Client: The target is a DUF1893 domain-containing protein from Bacteroidales, with this sequence: MMGELVSLLHEGGYSLVLQKDGKIHTFSERGVADLYRLRSENPELLQGAFLADKVVGKGVAALMILGGVAELHADVISEPALSLLAESPVRVSYGEKVPSIRNRARTGFCPLETLCKDAKTAAQCLPLIDEFVNSMKK

The starting minibinder is: SKYEWFRTLLREFLEQFYDDEEELNEFFNEFIERLEEKEDMDSRISKIMRAMYEGEKDKPEDLWEYVQ

Computed backbone of the complex, before any changes:
């Protein structure tokens, strides 16, 4: 079940593996891109889905909550993301918990952790995620 | 403000490089002032965002090209 998704995540080199209605979907984009697109274009795929994800920050967590995800395993999860998920029905497991998600260069800079820092709910994160995603399209 | 989200991100990016608040504020204020003088501010913000998060910018000085 979840162990199979986690194995596929690692063996396939994906960033996200999603199972819905017994069917597996794989994704390789960084950050929130795949979840943001799925929420807009294929929201039914997220509802009740099981997700294995490599890196879960608060922005990613917010999109999972808003999408109605049933269960998440994260290789790495941030404390802000876990706190947000704890207020939701999402069942969560993780390999490593960190104070915040850092960029590849480990400079401590992660935009959605910063932007969503003071948000109390997943819904409050959404307009900030919208601003971030739209800024990256141009 | 419409761009408060961007100001917040730029400041946190600069905090990685400046321990002295006065030096950080000098960079930040001049950068924002130059940016706000540009008619294509949204396009420049998109480029700066890509530089900070998708690019491999290791120094804040590399950002000046986006406000010239």
């Amino acid at each position: 079940m979840m162990g199979e998704l986690v194995s596929l995540l690692h063996e396939g080199g994906y960033s996200l593996v999603l199972q819905k209605d017994g069917k597996i979907h794989t994704f390789s984009e960084r950050g929130v891109a795949d979840l943001y697109r799925l929420r807009s274009e294929n929201p039914e795929l997220l509802q009740g889905a099981f997700l294995a994800d490599k890196v879960v920050g608060k922005g990613v967590a917010a999109l999972m909550i808003l999408g109605g995800v049933a269960e998440l395993h994260a290789d790495v999860i941030s404390e802000p993301a876990l706190s947000l998920l704890a207020e939701s029905p999402v069942r969560v497991s993780y390999g490593e918990k960190v104070p915040s998600i850092r960029n590849r260069a480990r400079t401590g800079f992660c935009p959605l952790e910063t932007l969503c820092k003071d948000a109390k709910t997943a819904a409050q994160c959404l307009p900030l995620i919208d601003e971030f995603v739209n800024s990256m399209k141009k | 403000s419409k761009y408060e989200w961007f100001r917040t991100l730029l400041r946190e990016f600069l905090e990685q490089f400046y321990d002295d608040e006065e030096e950080l504020n000098e960079f930040f204020n001049e950068f924002i002032e130059r940016l706000e003088e540009k008619e294509d501010m949204d396009s420049r913000i998109s480029k700066i965002m890509r530089a900070m998060y998708e690019g491999e910018k290791d120094k804040p000085e590399d950002l000046w090209e986006y406000v010239q």

Consultant: All the structures and binding outcomes we discuss are computed by a model rather than measured.

Client: The first round is Ser46Glu, in the binder's third helix. How does it fare?

Consultant: It scores far below the starting design. Ser46 hydrogen-bonds to the backbone of target Ser135 and rests against Lys138, whereas with glutamate the model cannot place the binder with confidence. A small hydroxyl can sit close to a backbone, where a longer, charged side chain probably cannot. The start remains the working design.

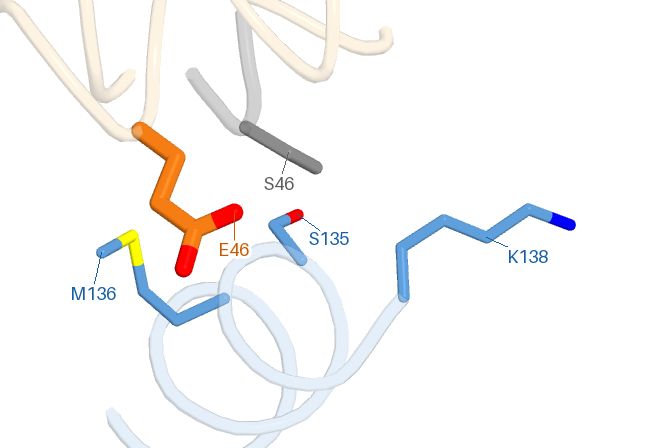
Ser46Glu, with the old side chain in gray, the new one in orange, and target Ser135, Met136 and Lys138 in blue. Only one of the repeated predictions is pictured each time, with dashes for its possible hydrogen bonds; the text counts only contacts that most of the models share.

Client: What about Met49Gly, a turn further along?

Consultant: That is predicted to impair binding severely. Met49 lies against target Phe132, Ser135 and Met136, and the glycine variant has no reliable bound position. Removing the side chain presumably empties a hydrophobic spot, and glycine also tends to loosen helices. Met49 stays.

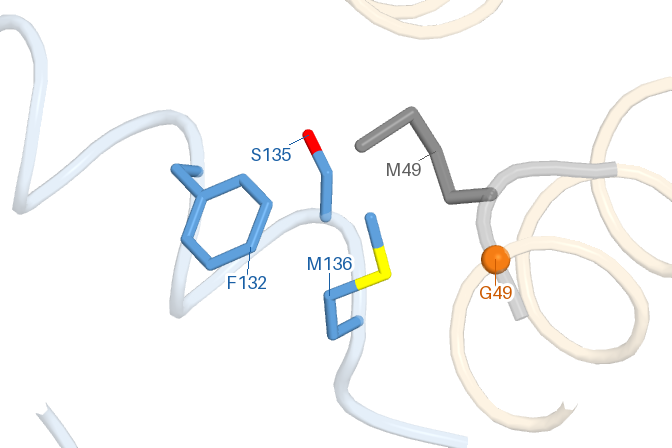
Met49Gly beside target Phe132, Ser135 and Met136.

Client: And Met52Arg, in the same helix?

Consultant: The variant is far less likely to bind, by the model, and is dropped. Met52 has no consistent contact with the target, and the arginine complex is too uncertain to read, so the contacts offer no explanation. A charge may be costly so near the interface.

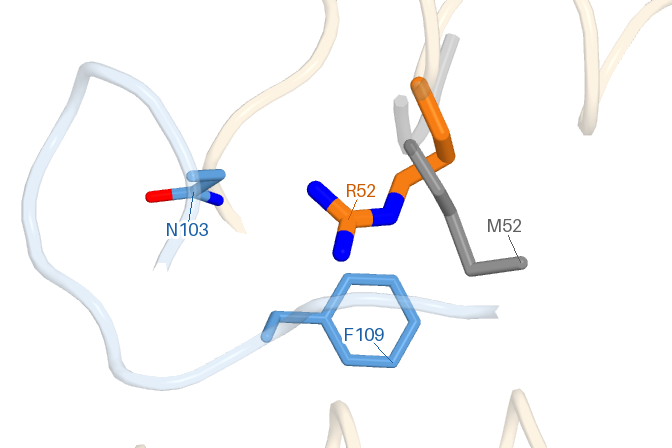
Met52Arg, with the variant laid onto the earlier design's pose, near target Asn103 and Phe109.

Client: What does Leu9Tyr do in the first helix?

Consultant: It scores below the working design, so leucine stays. Leu9 nestles among target Pro111, Thr114 and Leu115, while the tyrosine variant finds no dependable docking arrangement. My inference is that this largely nonpolar patch suits a compact aliphatic group better than a long ring with a polar tip.

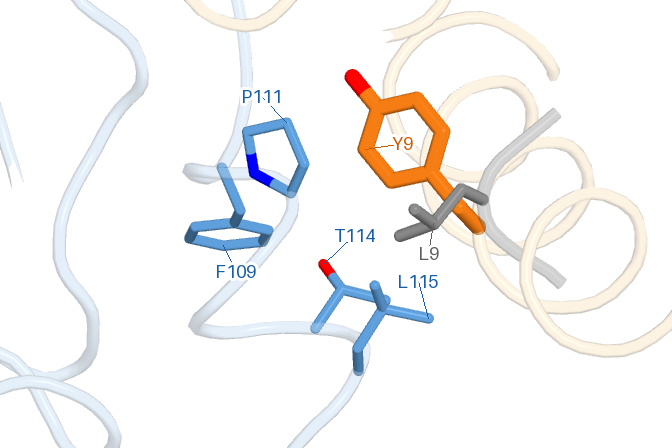
Leu9Tyr with target Phe109, Pro111, Thr114 and Leu115.

Client: How about Trp5Met, a turn earlier?

Consultant: This mutation is predicted to improve binding and enters the working design. Trp5 hydrogen-bonds to target Glu131 and leans on it and Ser135. Methionine gives up that bond but touches Leu115 and Phe132 as well as Glu131, suggesting that a flexible chain reaches hydrophobic surface the rigid ring misses. The backbones of binder Ser1 and Lys2 now hydrogen-bond to target Glu131, and Lys2 meets target Ser135, although binder Glu12 loses its hydrogen bond to target Thr114.

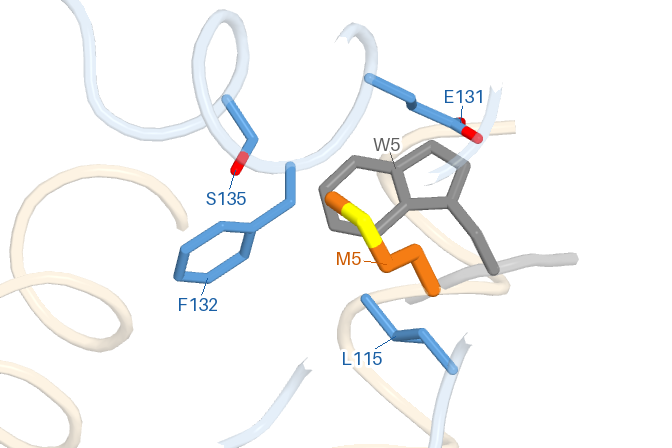
Trp5Met among target Leu115, Glu131, Phe132 and Ser135.

Client: What happens with Met52Phe?

Consultant: It is predicted to be beneficial, and it is carried forward. Met52 only grazes target Phe109, whereas phenylalanine packs against it, and that meeting of aromatic rings plausibly supplies the gain. Next door, binder Tyr53 trades its contact with target Pro111 for hydrogen bonds to the target backbone at Arg30 and Val32, which may also help.

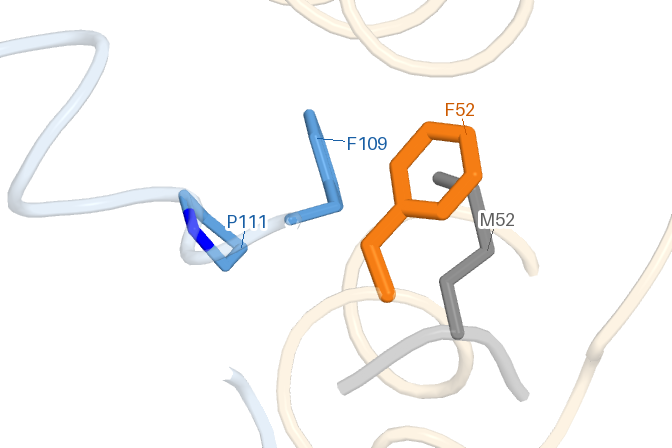
Met52Phe next to target Phe109 and Pro111.

Client: And Lys2His, near the binder's N-terminus?

Consultant: By the model, that variant is less likely to bind, so Lys2 is kept. Histidine still touches target Ser135 and adds Lys138, but the backbone hydrogen bond to target Glu131 disappears. The new side chain may shift the start of the helix enough to break it.

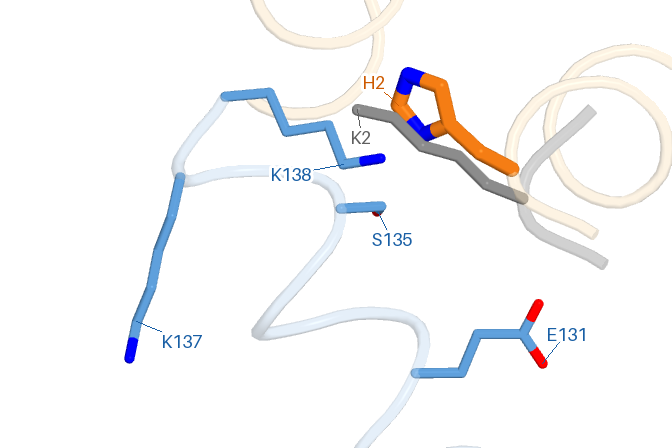
Lys2His with target Glu131, Ser135, Lys137 and Lys138.

Client: What does the round with Ser46Asp show?

Consultant: It is predicted to be strongly deleterious and is set aside. In the working design, Ser46 hydrogen-bonds to the target backbone at Ser135 and Lys137. Aspartate merely brushes Ser135 and Lys138, and binder Met49 loses touch with target Ser135. Though short, a carboxylate cannot donate a hydrogen bond as serine does, which may be the problem.

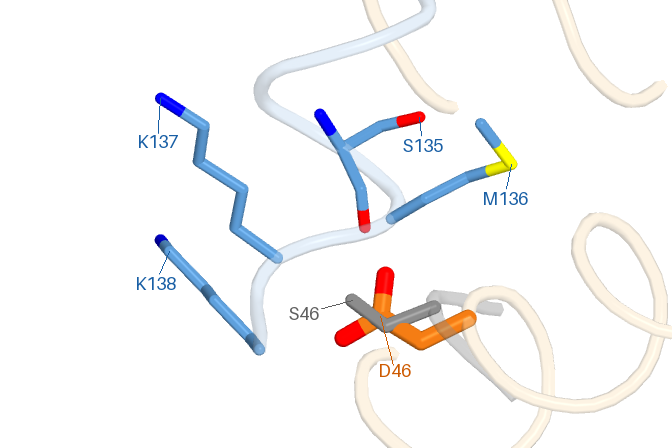
Ser46Asp alongside target Ser135, Met136, Lys137 and Lys138.

Client: How does Glu54Gln compare, further along the third helix?

Consultant: It is predicted to be neutral, and Glu54 stays. Either residue hydrogen-bonds to target Arg30 through its own backbone, so the bond survives the loss of the side chain's charge.

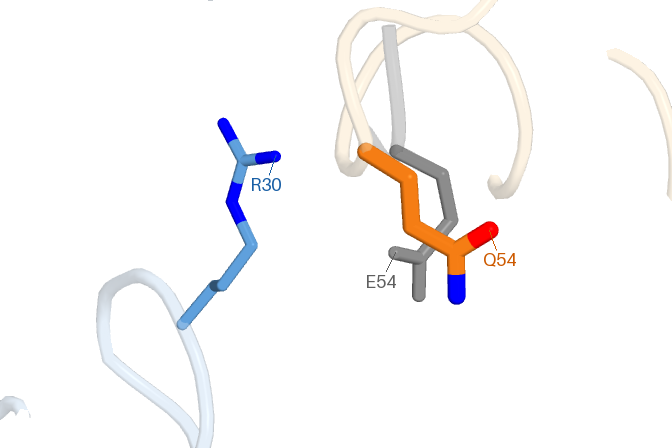
Glu54Gln beside target Arg30.

Client: What about Met5Lys?

Consultant: It scores far below the working design, which keeps methionine. Lysine still touches target Leu115 and Glu131, even forming a salt bridge with the latter, but no longer meets Phe132. Binder Leu9 also loses target Phe132, and binder Lys2 its backbone bond to Glu131, while binder Tyr53 gains contact with target Val32. The charge pair apparently cannot repay the lost hydrophobic packing.

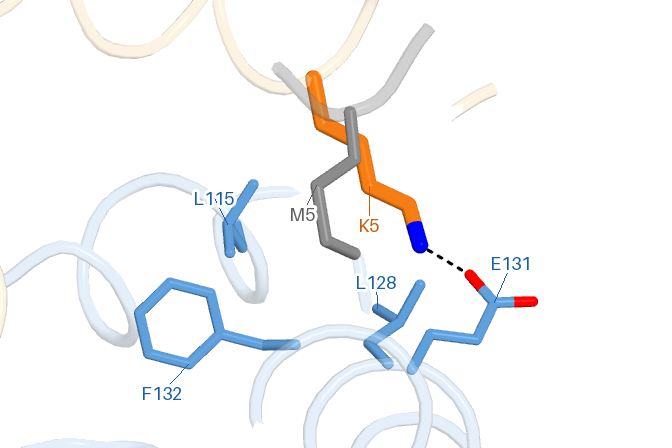
Met5Lys among target Leu115, Leu128, Glu131 and Phe132.

Client: And an aromatic residue, with Ser46Tyr?

Consultant: Predicted binding is greatly impaired, so serine remains. Tyrosine lies across target Met136, Lys137 and Lys138 without serine's hydrogen bonds to the backbone. Binder Met49 parts from target Ser135, and binder Tyr53 loses its bond to target Val32, as though the bulky ring nudges the third helix out of place.

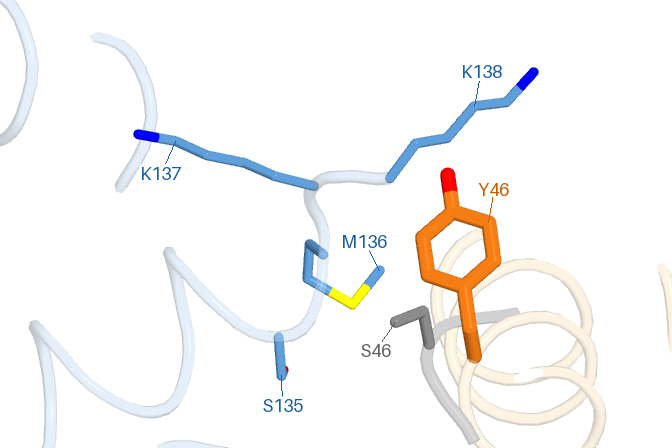
Ser46Tyr with target Ser135, Met136, Lys137 and Lys138.

Client: How does Ser46Met do?

Consultant: It too is far less likely to bind, by the model, and is not kept. Methionine touches target Met136 but loses the bonds to the target backbone. The first helix seems to shift as well: binder Lys2 leaves target Glu131 and Ser135, and binder Met5 leaves Glu131. Binder Phe6 and Phe13 meet target Phe109 and Gly108, respectively, and binder Glu12 forms a salt bridge with target Lys117. Serine may therefore help set the whole binder's position.

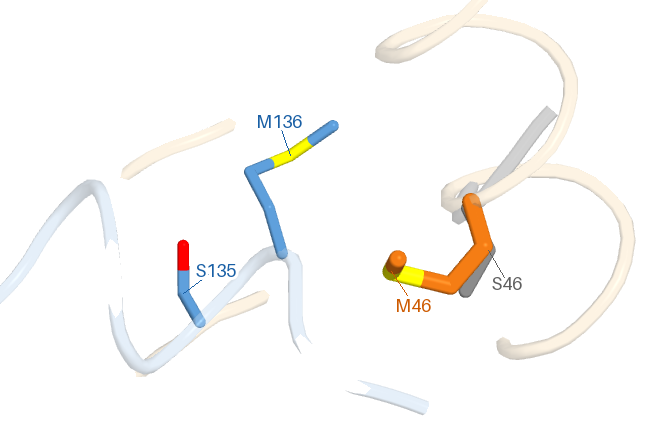
Ser46Met, with the old binder laid onto the new pose, near target Ser135 and Met136.

Client: What comes of Glu12Ala, in the first helix?

Consultant: That variant scores above the working design and replaces it. Glu12 rests on target Thr114, whereas alanine rests on Phe109. A methyl group is probably a better neighbor for that ring than a carboxylate, and alanine's preference for helices may contribute.

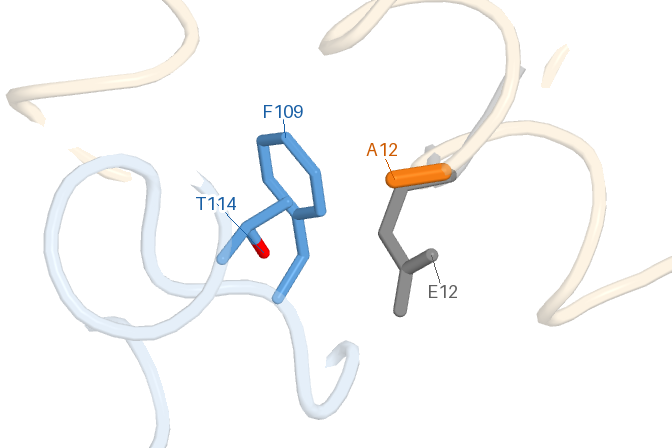
Glu12Ala beside target Phe109 and Thr114.

Client: And Met5Val?

Consultant: The mutation is predicted to be highly deleterious, and Met5 stays. Valine keeps target Leu115 and Glu131 but misses Phe132, and binder Lys2 loses its backbone bond to Glu131. Being hydrophobic seems insufficient without reach: of the residues tried here, only methionine touches Phe132.

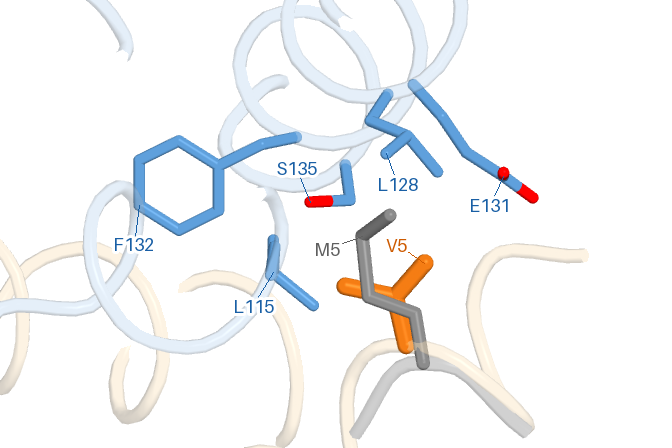
Met5Val with target Leu115, Leu128, Glu131, Phe132 and Ser135.

Client: What about Ser1Asp, at the tip of the chain?

Consultant: It scores about level with the working design, so Ser1 is retained. Both residues hydrogen-bond to target Glu131 through the binder's backbone, which probably leaves the side chain little to do.

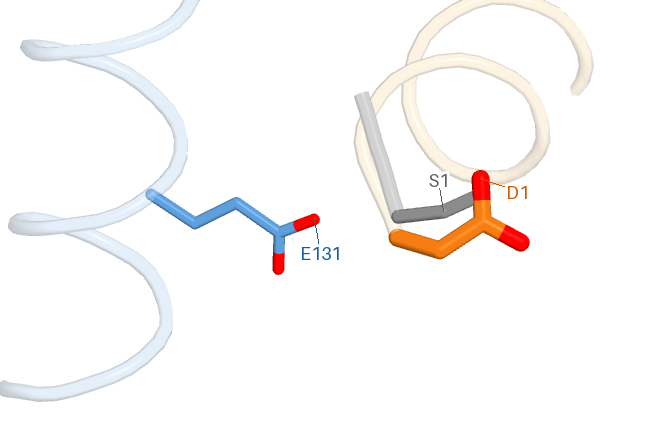
Ser1Asp next to target Glu131.

Client: How does Leu9Tyr fare on the current working design?

Consultant: Here it is predicted to impair binding severely, and leucine again stays. Leu9 now touches target Phe109 and Phe132 in addition to Pro111, Thr114 and Leu115. With tyrosine, the model again settles on no trustworthy complex. Such an enclosed site probably has little room for a larger ring.

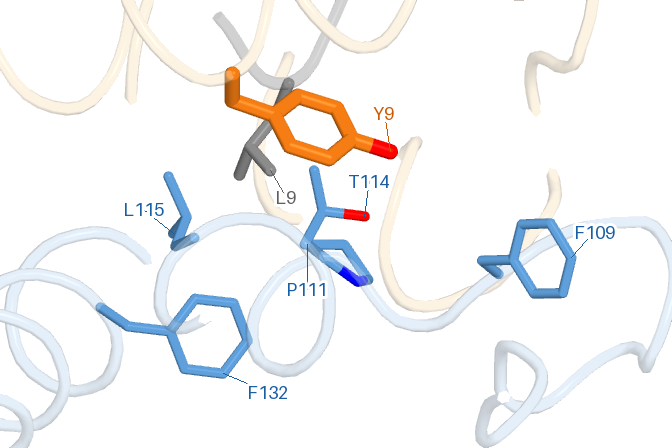
Leu9Tyr among target Phe109, Pro111, Thr114, Leu115 and Phe132.

Client: What is the result for Phe52Ser?

Consultant: It scores far below the working design and is discarded. The packing against target Phe109 vanishes, and serine finds no lasting partner. Binder Leu9 and Gln16 also lose target Phe132 and Phe109, respectively, and binder Glu54 loses a salt bridge with target Arg30. A large nonpolar side chain here appears to support the surrounding interface.

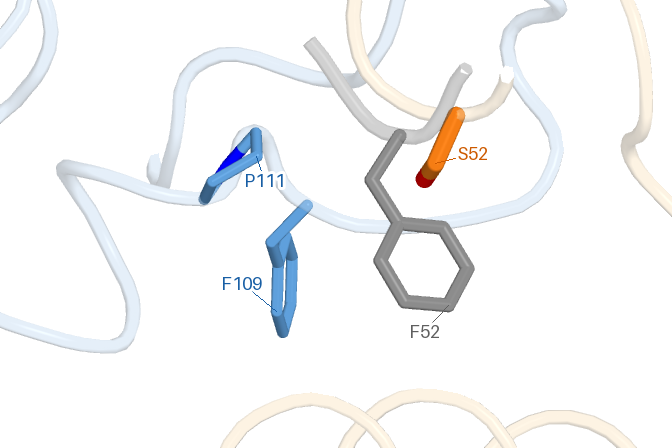
Phe52Ser beside target Phe109 and Pro111.

Client: And Lys57Leu, in the loop after the third helix?

Consultant: This variant is more likely to bind, by the model, and becomes the working design. The residue's own contacts hardly explain why, since lysine only skims target Thr107 and leucine only skims Ala105. Elsewhere, binder Met5 gains target Leu128, and the backbone of binder Phe52 hydrogen-bonds to target Asn103, so the benefit may be indirect.

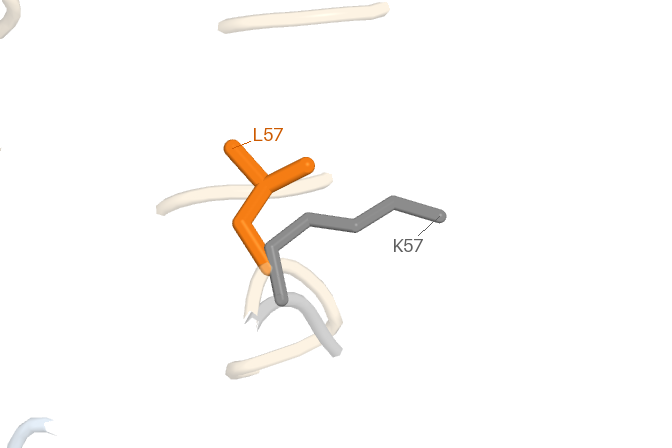
Lys57Leu, with no target residue close enough to be drawn.

Client: What does Glu36Lys do in the second helix?

Consultant: The charge reversal is predicted to be neutral, and Glu36 is kept. Neither residue engages the target consistently. Binder Gln16 gains a hydrogen bond to the backbone of target Gly108, while binder Phe52 loses its bond to target Asn103, with no evident net effect.

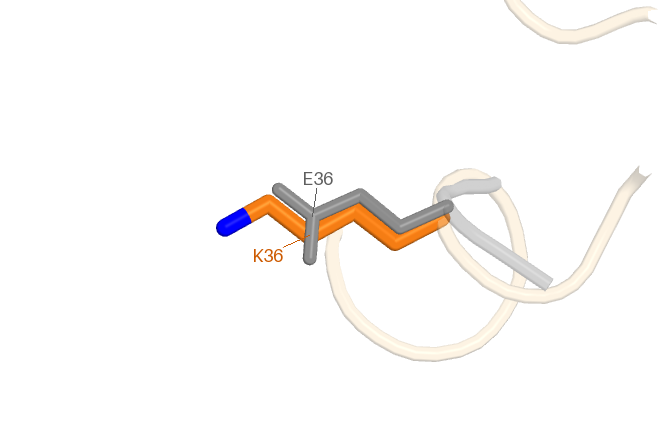
Glu36Lys, with no target residue near enough to be shown.

Client: Which design ranks best overall?

Consultant: The one carrying Trp5Met + Glu12Ala + Met52Phe + Lys57Leu. It scores far above the start, and its interface is predicted with confidence. Its sequence is: SKYEMFRTLLRAFLEQFYDDEEELNEFFNEFIERLEEKEDMDSRISKIMRAFYEGELDKPEDLWEYVQ

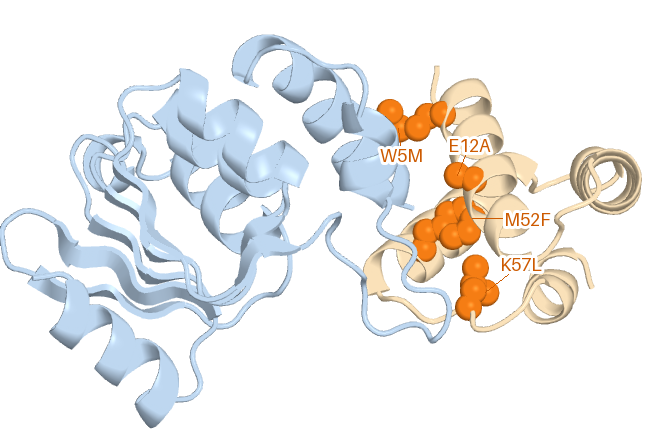
The whole final complex, with the target in pale blue, the binder in pale orange, and side chains that differ from the start as orange spheres.

Client: So what does this target want from a binder?

Consultant: The predictions favor a hydrophobic face, built from the binder's first and third helices, that covers target Phe109 and Phe132. On the first helix, they favor flexible methionine at position 5, reaching target Leu115, Leu128 and Phe132, leucine at 9 between the target's rings, and alanine over glutamate at 12. On the third, they favor methionine at 49 against target Phe132 and phenylalanine at 52 against Phe109. Leucine is preferred to lysine at loop position 57, for unclear reasons.

At the edges, the modelled interface relies on hydrogen bonds involving backbone atoms. Serine at binder position 46 bonds to target Ser135 and Lys137 and far outranks every replacement tried, while the binder's N-terminal backbone bonds to target Glu131. Binder Phe13, Gln16 and Phe17 cover the target loop around Thr107 and Phe109, binder Arg50 touches target Met136, and binder Tyr53 bonds to target Arg30 and Val32, though no mutation tests these positions.

The predictions disfavor acidic or bulky residues at binder position 46, glycine at 49, arginine or serine at 52, lysine or valine at 5, tyrosine at 9 and histidine at 2. The changes tried at 1, 36 and 54 matter little. Overall, they favor preserving close nonpolar packing and backbone hydrogen bonds over adding bulk or a salt bridge at their expense.